User: What surface does this nanobody cover on its target, a plasmid-related protein?

Target: MRKKDHKMALRYDALQDYCDDPARTGDVQVILYAHYWKGFALAVLDGTTEHPVMDDKGRPYRFRTVEMALAELANISYLSDRIIIDRRMWWP

Starting nanobody: QLQLVESGGGLVQAGGSLRLSCTASGSAILMGWFRQGPGKEREFVAYIDLIFEWTYYADSVKGRFTISRDNAKNTLYLQMNSLKSEDTAVYYCAAYGTQETSKRVWGKGTRVTVSS

Co-folded model of the target and the binder:
Amino acid sequence: MRKKDHKMALRYDALQDYCDDPARTGDVQVILYAHYWKGFALAVLDGTTEHPVMDDKGRPYRFRTVEMALAELANISYLSDRIIIDRRMWWP
Amino acid sequence: QLQLVESGGGLVQAGGSLRLSCTASGSAILMGWFRQGPGKEREFVAYIDLIFEWTYYADSVKGRFTISRDNAKNTLYLQMNSLKSEDTAVYYCAAYGTQETSKRVWGKGTRVTVSS
């Protein structure tokens, strides 16, 4: 688990099952990394472990807008109601 | 804390090539290049996202410049081809560290002069 960062990625289609795991304690925190030209890339934070989220082709799962992210993520149980928007990657 | 040291600038003829390097003293989530030409404001050139490995280029350099990274050496590169006199500038490396309280840090710059 701690070994390789690229092995810590989650697939979006497994995110609900990840959040529903009864061995988990606490809600999963959402981070949206805002990119000026690419939209909002999804990551989740579970305690101190951050997982980038990928689509079914292994590409970063992303939303064009925050509104789209809110609408799509609303159906996933045990995500925290507070979402972090990280704008450190917002460069022009 | 996080420090960036650029190198590789110099004088080059128009149409030529040059590779800039930027070595970071610590871990970053994003690294990139800006430049400031004579009498101009600092402008974005390119970046690379170190979490998702996305890259992006300003329109003025797209197709001519390539950003890349050597993770083992913690070094960012900018390969500049087909250089034009308009590319004459001081080139600055910039990065964000991994800490949530990090601010964008800048290197001291490396000068590129493109002459005809």

Reply: It covers a patch of strands and neighbouring loops. The target offers aromatic and nonpolar side chains there, including Y33, H35, A41, P52, P60, M89 and W91, along with positively charged K38, R62 and R88. Numbering runs sequentially along each chain, without an antibody scheme. All structures and effects on binding here are computed, and none is measured.

User: What do F52W and G97R do in the first trial?

Reply: Predicted affinity is lower than for the start. Binder F52 originally lies against target Y33, A41, P52 and P60, while G97 makes a backbone hydrogen bond to target R88. The variant cannot be placed reliably. Larger side chains may crowd the interface, but neither edit can be blamed alone.

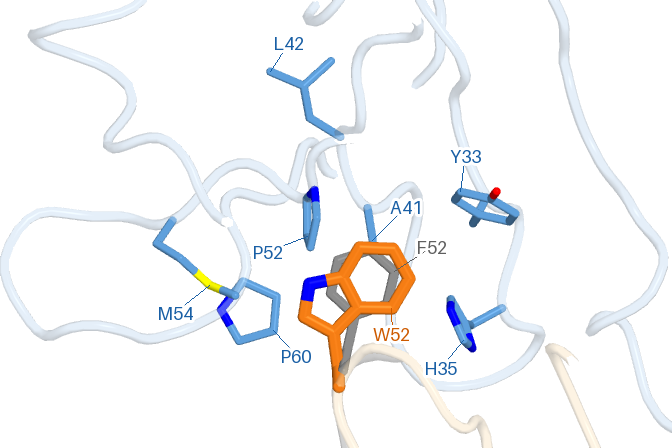
F52W is shown with the old side chain gray, the new one orange, and target residues including Y33, A41, P52 and P60 blue. Only one of the repeated predictions is pictured each time, with dashes for its possible hydrogen bonds; the discussion ignores those that don't recur across predictions.

User: What about T98D?

Reply: Predicted affinity is about the same, so the edit is not kept. Binder T98 only grazes target R88, and aspartate just brushes target K3 and R88, apparently too loosely for the opposite charges to matter.

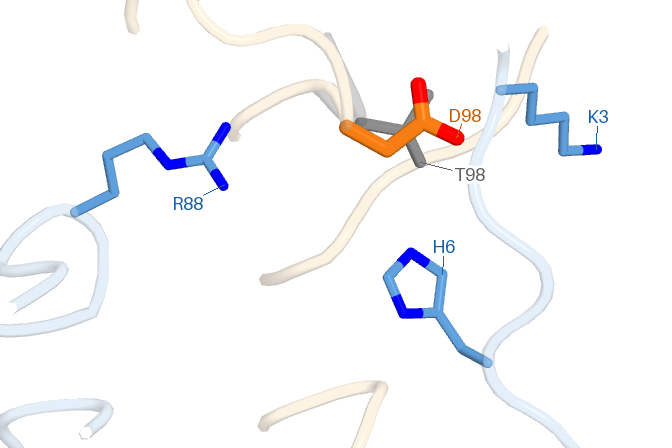
T98D appears beside target K3, H6 and R88.

User: And Y47S?

Reply: This leaves predicted affinity essentially unchanged, and tyrosine stays. Binder Y47 rests on target H35, W37 and W91, whereas serine reaches only W91. The hydrogen bond from binder D49 to target H35 also goes, so these contacts seem dispensable in the starting design.

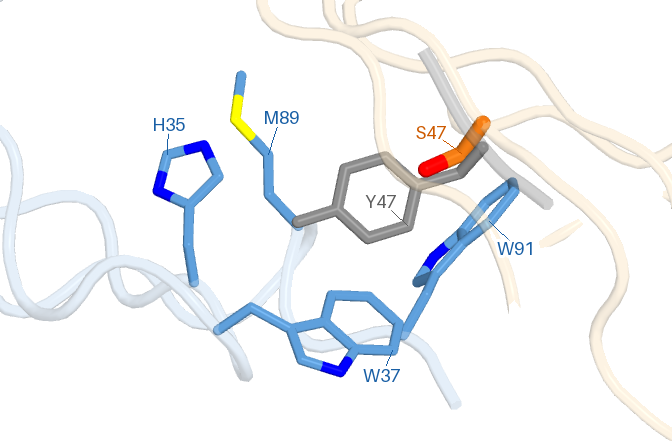
Y47S is drawn with target H35, W37, M89 and W91.

User: How does D49N with R104I fare?

Reply: The pair lowers predicted affinity. Beforehand, binder D49 hydrogen-bonds to target H35 and binder R104 leans on target W91. Both edits remove a charge, but the variant's placement is too uncertain to show what follows from that.

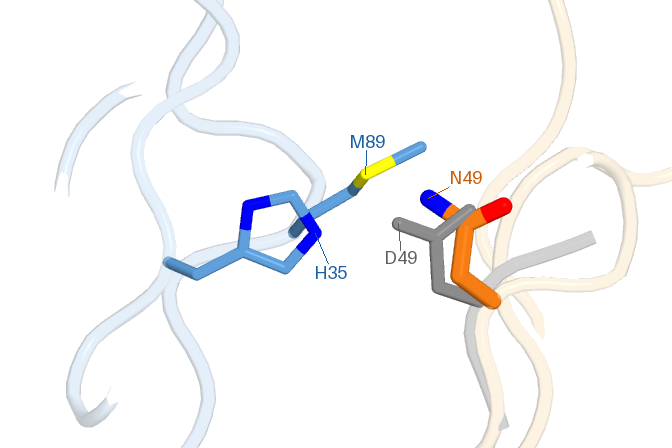
D49N is overlaid on the earlier design's pose, near target H35 and M89.

User: What happens with L30P and D49S?

Reply: Predicted affinity is lower. Binder L30 touches target M89 and W91 in the start, and D49 bonds to target H35. No dependable arrangement emerges for the variant. Proline might distort the binder's loop, though its effect cannot be separated from the serine's.

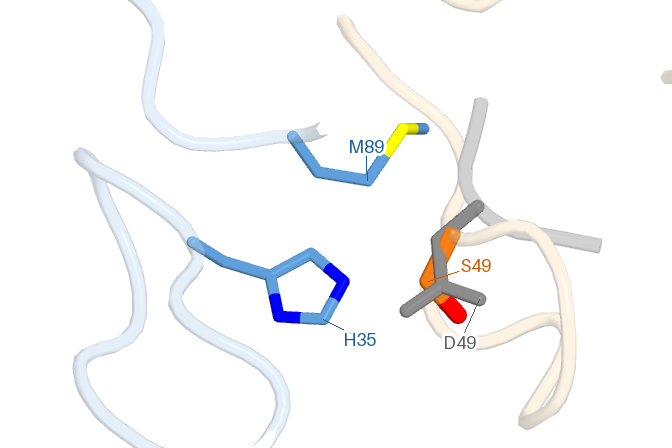
D49S is shown with target H35 and M89.

User: And F52S alone?

Reply: It gives lower predicted affinity. The new contacts are uncertain, but a small polar serine probably cannot replace the ring that covers target Y33, A41, P52 and P60. The start remains the best design so far.

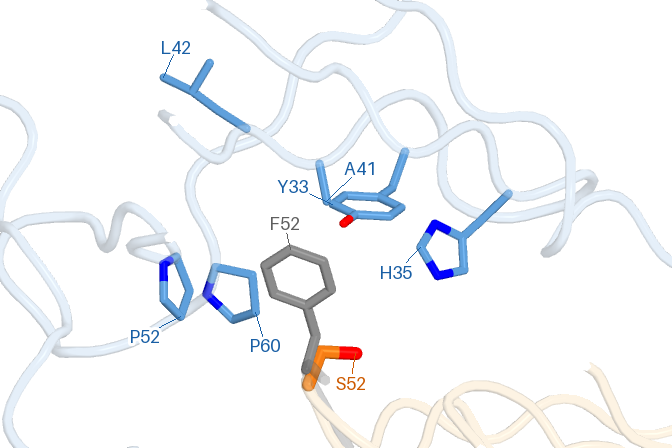
F52S is laid onto the earlier design's pose among target Y33, H35, A41, L42, P52 and P60.

User: What does L30V do?

Reply: Predicted affinity is far higher, making this the best design so far. Valine touches target M89 and W91 just as leucine does, and binder S102 gains a hydrogen bond to target R88. The shorter, branched side chain may let the binder settle more comfortably, although the contacts hardly explain so large a gain.

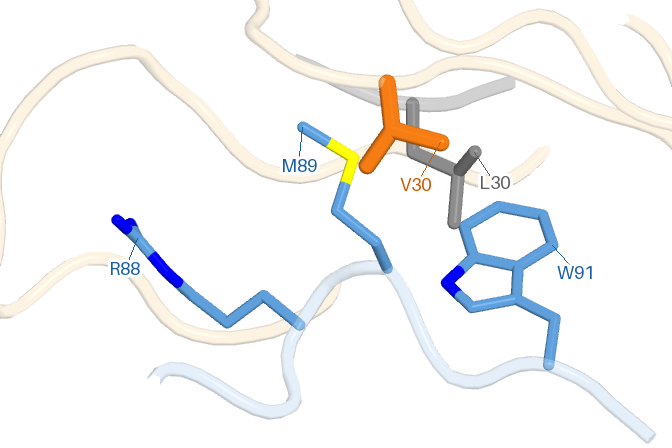
L30V appears with target R88, M89 and W91.

User: From there, what about V30D with G32I?

Reply: Predicted affinity is far lower, and both edits are dropped. Binder V30 sits against target M89 and W91, with G32 just skimming that tryptophan. The variant has no trustworthy modelled position. A charge against nonpolar groups, or bulk where glycine leaves room, could each be responsible.

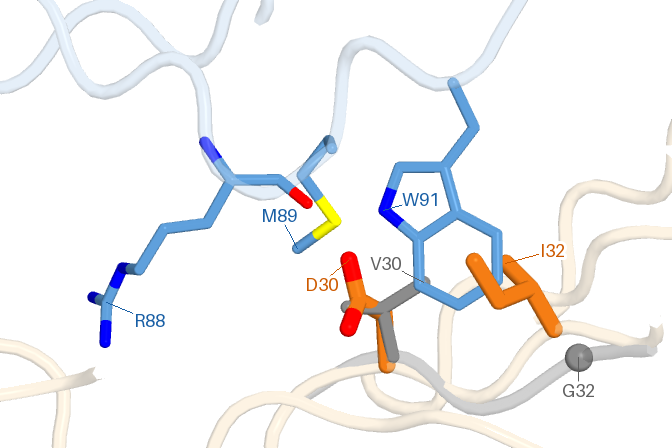
V30D and G32I are superimposed on the earlier design's pose beside target R88, M89 and W91.

User: How does Y56N compare?

Reply: There is little change in predicted affinity, and it is not carried forward. Binder Y56 contacts target W37 and K38, while asparagine keeps only W37, and binder F52 loses touch with target H35. The ring at binder position 56 seems to add little.

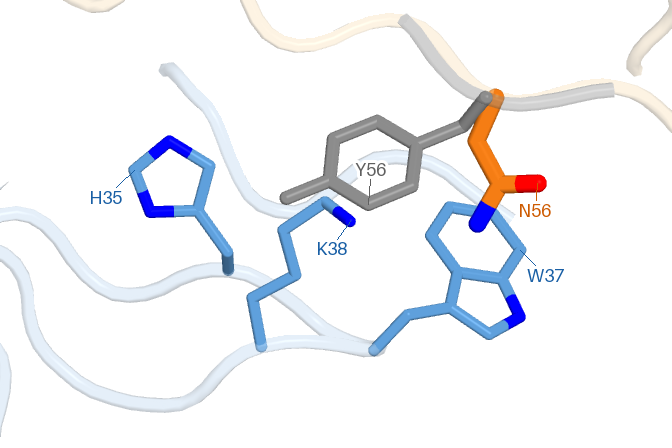
Y56N is drawn beside target H35, W37 and K38.

User: What comes of I51L with E100L?

Reply: Predicted affinity is higher, and both join L30V in the best design so far. At binder position 51, leucine keeps target Y33 and P52 but gives up M89. Binder E100 scarcely reaches target L45 and R88, whereas L100 settles against target I31. That new hydrophobic contact is a plausible reason, but the trial isolates neither edit.

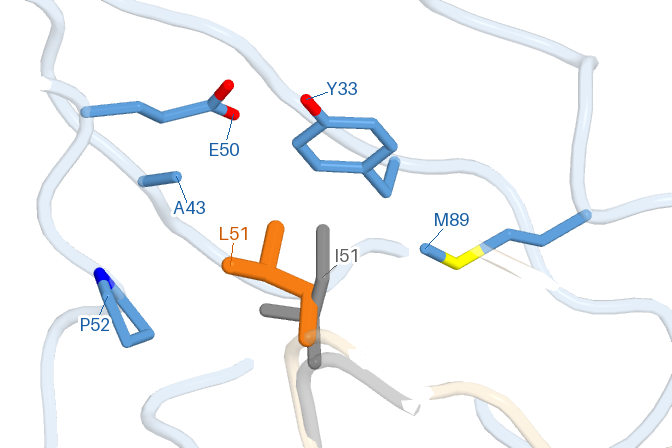
I51L is shown among target Y33, A43, E50, P52 and M89.

User: And Y47M with D49L?

Reply: Together they make predicted affinity far lower. Binder Y47 now touches target W37, M89 and W91 and hydrogen-bonds to the M89 backbone. Methionine loses that bond and the W37 contact. Leucine at binder position 49 still meets target M89 but cannot bond to H35. Removing both polar links at once may be costly, despite some new packing elsewhere.

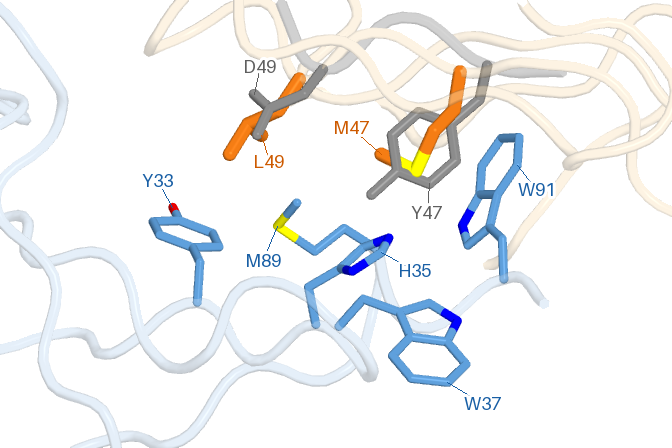
Y47M and D49L appear with target Y33, H35, W37, M89 and W91.

User: What about D49S with F52V?

Reply: Predicted affinity is much lower. Serine preserves the hydrogen bond to target H35. Binder F52, however, spans target Y33, H35, A41, L42, P52, P60 and M89, and valine reaches only H35 and P60. Lost aromatic coverage would fit the F52S result, though D49S, which gives up target M89, may contribute.

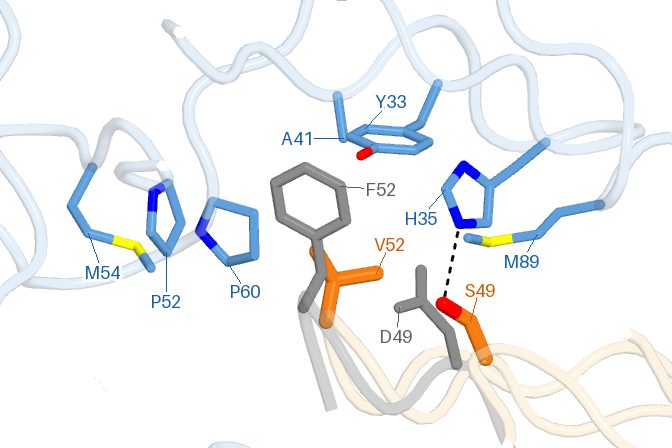
F52V and D49S are drawn with target residues including Y33, H35, P52, P60 and M89.

User: What is the effect of Y96Q?

Reply: It lowers predicted affinity. Binder Y96 lies against target R88 and W91, and glutamine retains only R88. Binder L100 also leaves target I31, and binder S102 loses its bond to target R88. The ring probably both covers the tryptophan and supports the surrounding binder loop.

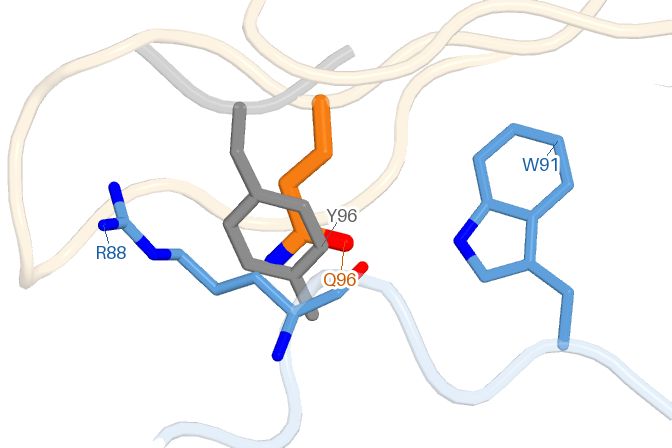
Y96Q is shown next to target R88 and W91.

User: And S102D?

Reply: Predicted affinity holds about level, so serine stays. The hydrogen bond from binder S102 to target R88 gives way to a glancing contact, with no salt bridge. This suggests that the bond is not the main source of the gain from L30V.

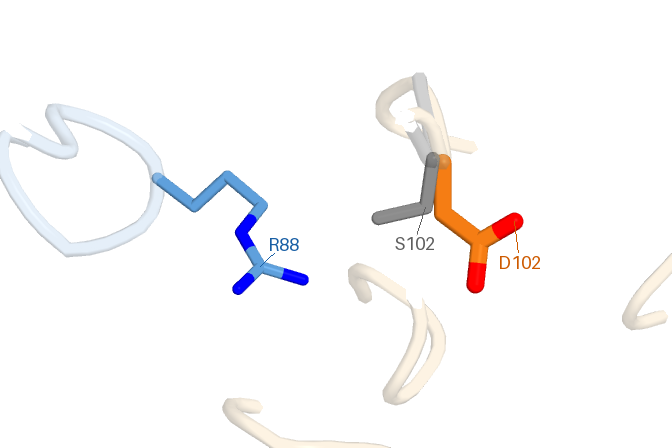
S102D appears beside target R88.

User: How does the trial of Y47V and G97Q turn out?

Reply: Predicted affinity comes out lower. Valine keeps target W91 but loses W37 and M89, including the bond to the M89 backbone, while binder Q97 retains the backbone bond to target R88. Since Y47S is neutral in the start, either the tyrosine matters more in this design or the glutamine carries a cost.

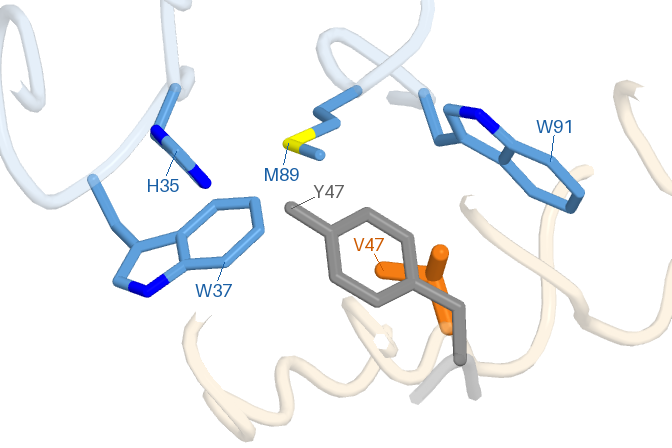
Y47V is drawn near target H35, W37, M89 and W91.

User: What does I29F do?

Reply: Predicted affinity is far lower. Both side chains touch target Y33, R88 and M89, but contacts elsewhere disappear: binder Y47 stops packing against target M89, binder D49 loses its bond to target H35, and binder L100 leaves target I31. The bulkier ring may wedge the binder out of position.

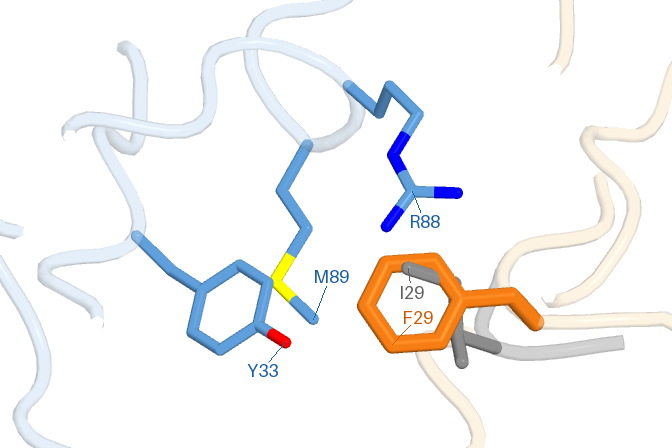
I29F is shown with target Y33, R88 and M89.

User: What about W54E with Y56R?

Reply: The pair has higher predicted affinity, and both enter the best design so far. Binder W54 rests on target H35, K38, A41, P60 and R62. Glutamate keeps P60 and forms salt bridges with K38 and R62. At binder position 56, arginine trades target H35, W37 and K38 for Y36 and a hydrogen bond to the W91 backbone. Charge pairing plausibly suits this basic patch, but the credit belongs to the edits jointly.

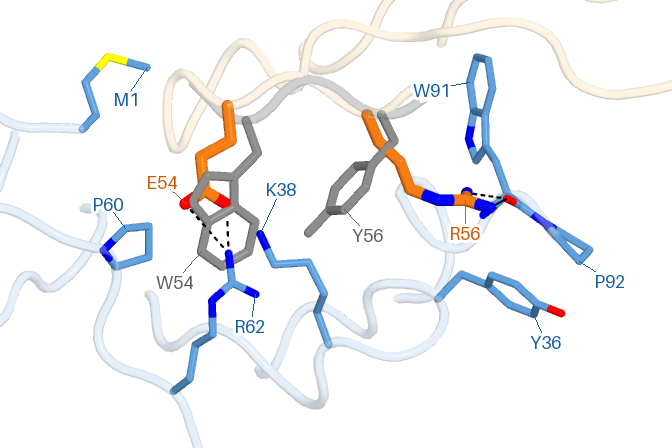
W54E and Y56R appear with target residues including Y36, K38, P60, R62 and W91.

User: And E53Y with G97Y?

Reply: Predicted affinity is lower, so neither is kept. Binder position 53 still touches target H6, and position 97 keeps its backbone bond to target R88. Binder D49 loses its bond to target H35, but that loss is tolerated with Y47S, so the contacts offer no clear explanation.

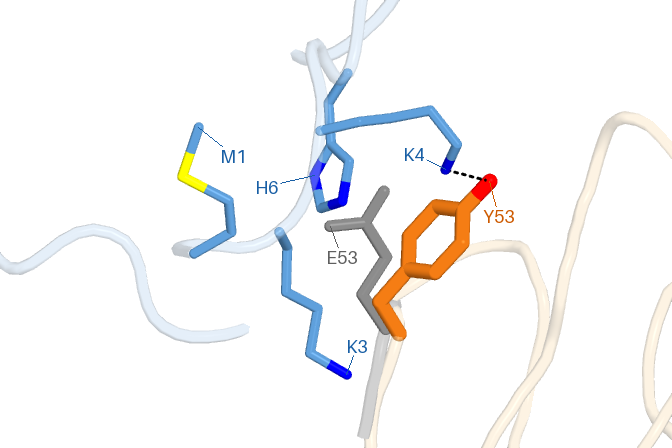
E53Y is drawn beside target M1, K3, K4 and H6.

User: What happens with A94R and R104L?

Reply: They leave predicted affinity far lower. Binder A94 and R104 both touch target W91. R94 still does, while L104 meets target R88 instead. Although new contacts form nearby, binder I29 loses target Y33, R88 and M89. A long arginine in alanine's space may displace the binder, but either edit could contribute.

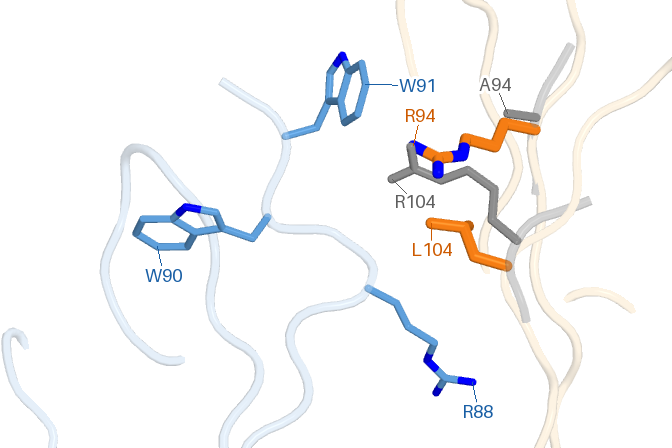
R104L and A94R are shown with target R88, W90 and W91.

User: Which design ranks highest overall?

Reply: The one carrying L30V, I51L, W54E, Y56R and E100L. Its predicted affinity is far higher than the start's, and its interface is modelled with confidence.

Its sequence is: QLQLVESGGGLVQAGGSLRLSCTASGSAIVMGWFRQGPGKEREFVAYIDLLFEETRYADSVKGRFTISRDNAKNTLYLQMNSLKSEDTAVYYCAAYGTQLTSKRVWGKGTRVTVSS

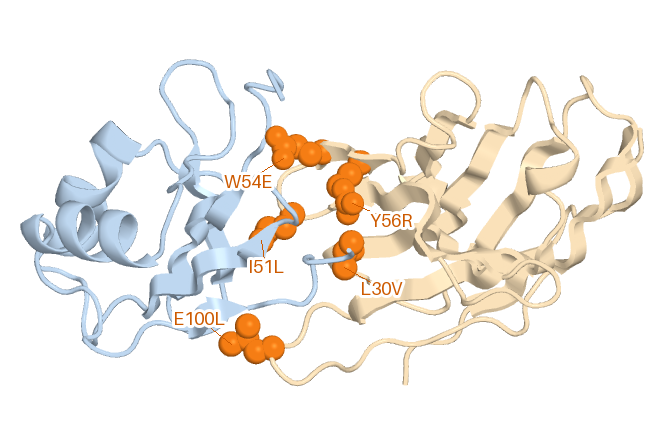
The whole final complex shows the target in pale blue and the binder in pale orange, with side chains that differ from the start as orange spheres.

User: What does this target want from a binder?

Reply: The predictions favor closely fitted nonpolar side chains around target M89 and W91. On the binder, that means valine over leucine at 30, isoleucine over phenylalanine at 29, and a tyrosine ring at 96. They also favor binder F52 across the patch around target Y33, A41, P52 and P60.

With less certainty, because the evidence comes from paired edits, they favor binder leucines at 51 and 100, glutamate at 54 facing target K38 and R62, and arginine at 56 reaching the target's backbone. Binder Y47 and D49 look worth retaining together for their hydrogen bonds, while aspartate at 98 or 102 brings no predicted gain despite the nearby target R88.

The predictions argue against shrinking binder F52, removing the ring at 96 or enlarging I29. More tentatively, they disfavor proline or a negative charge at binder position 30, and added bulk at the binder's small G32, A94 and G97.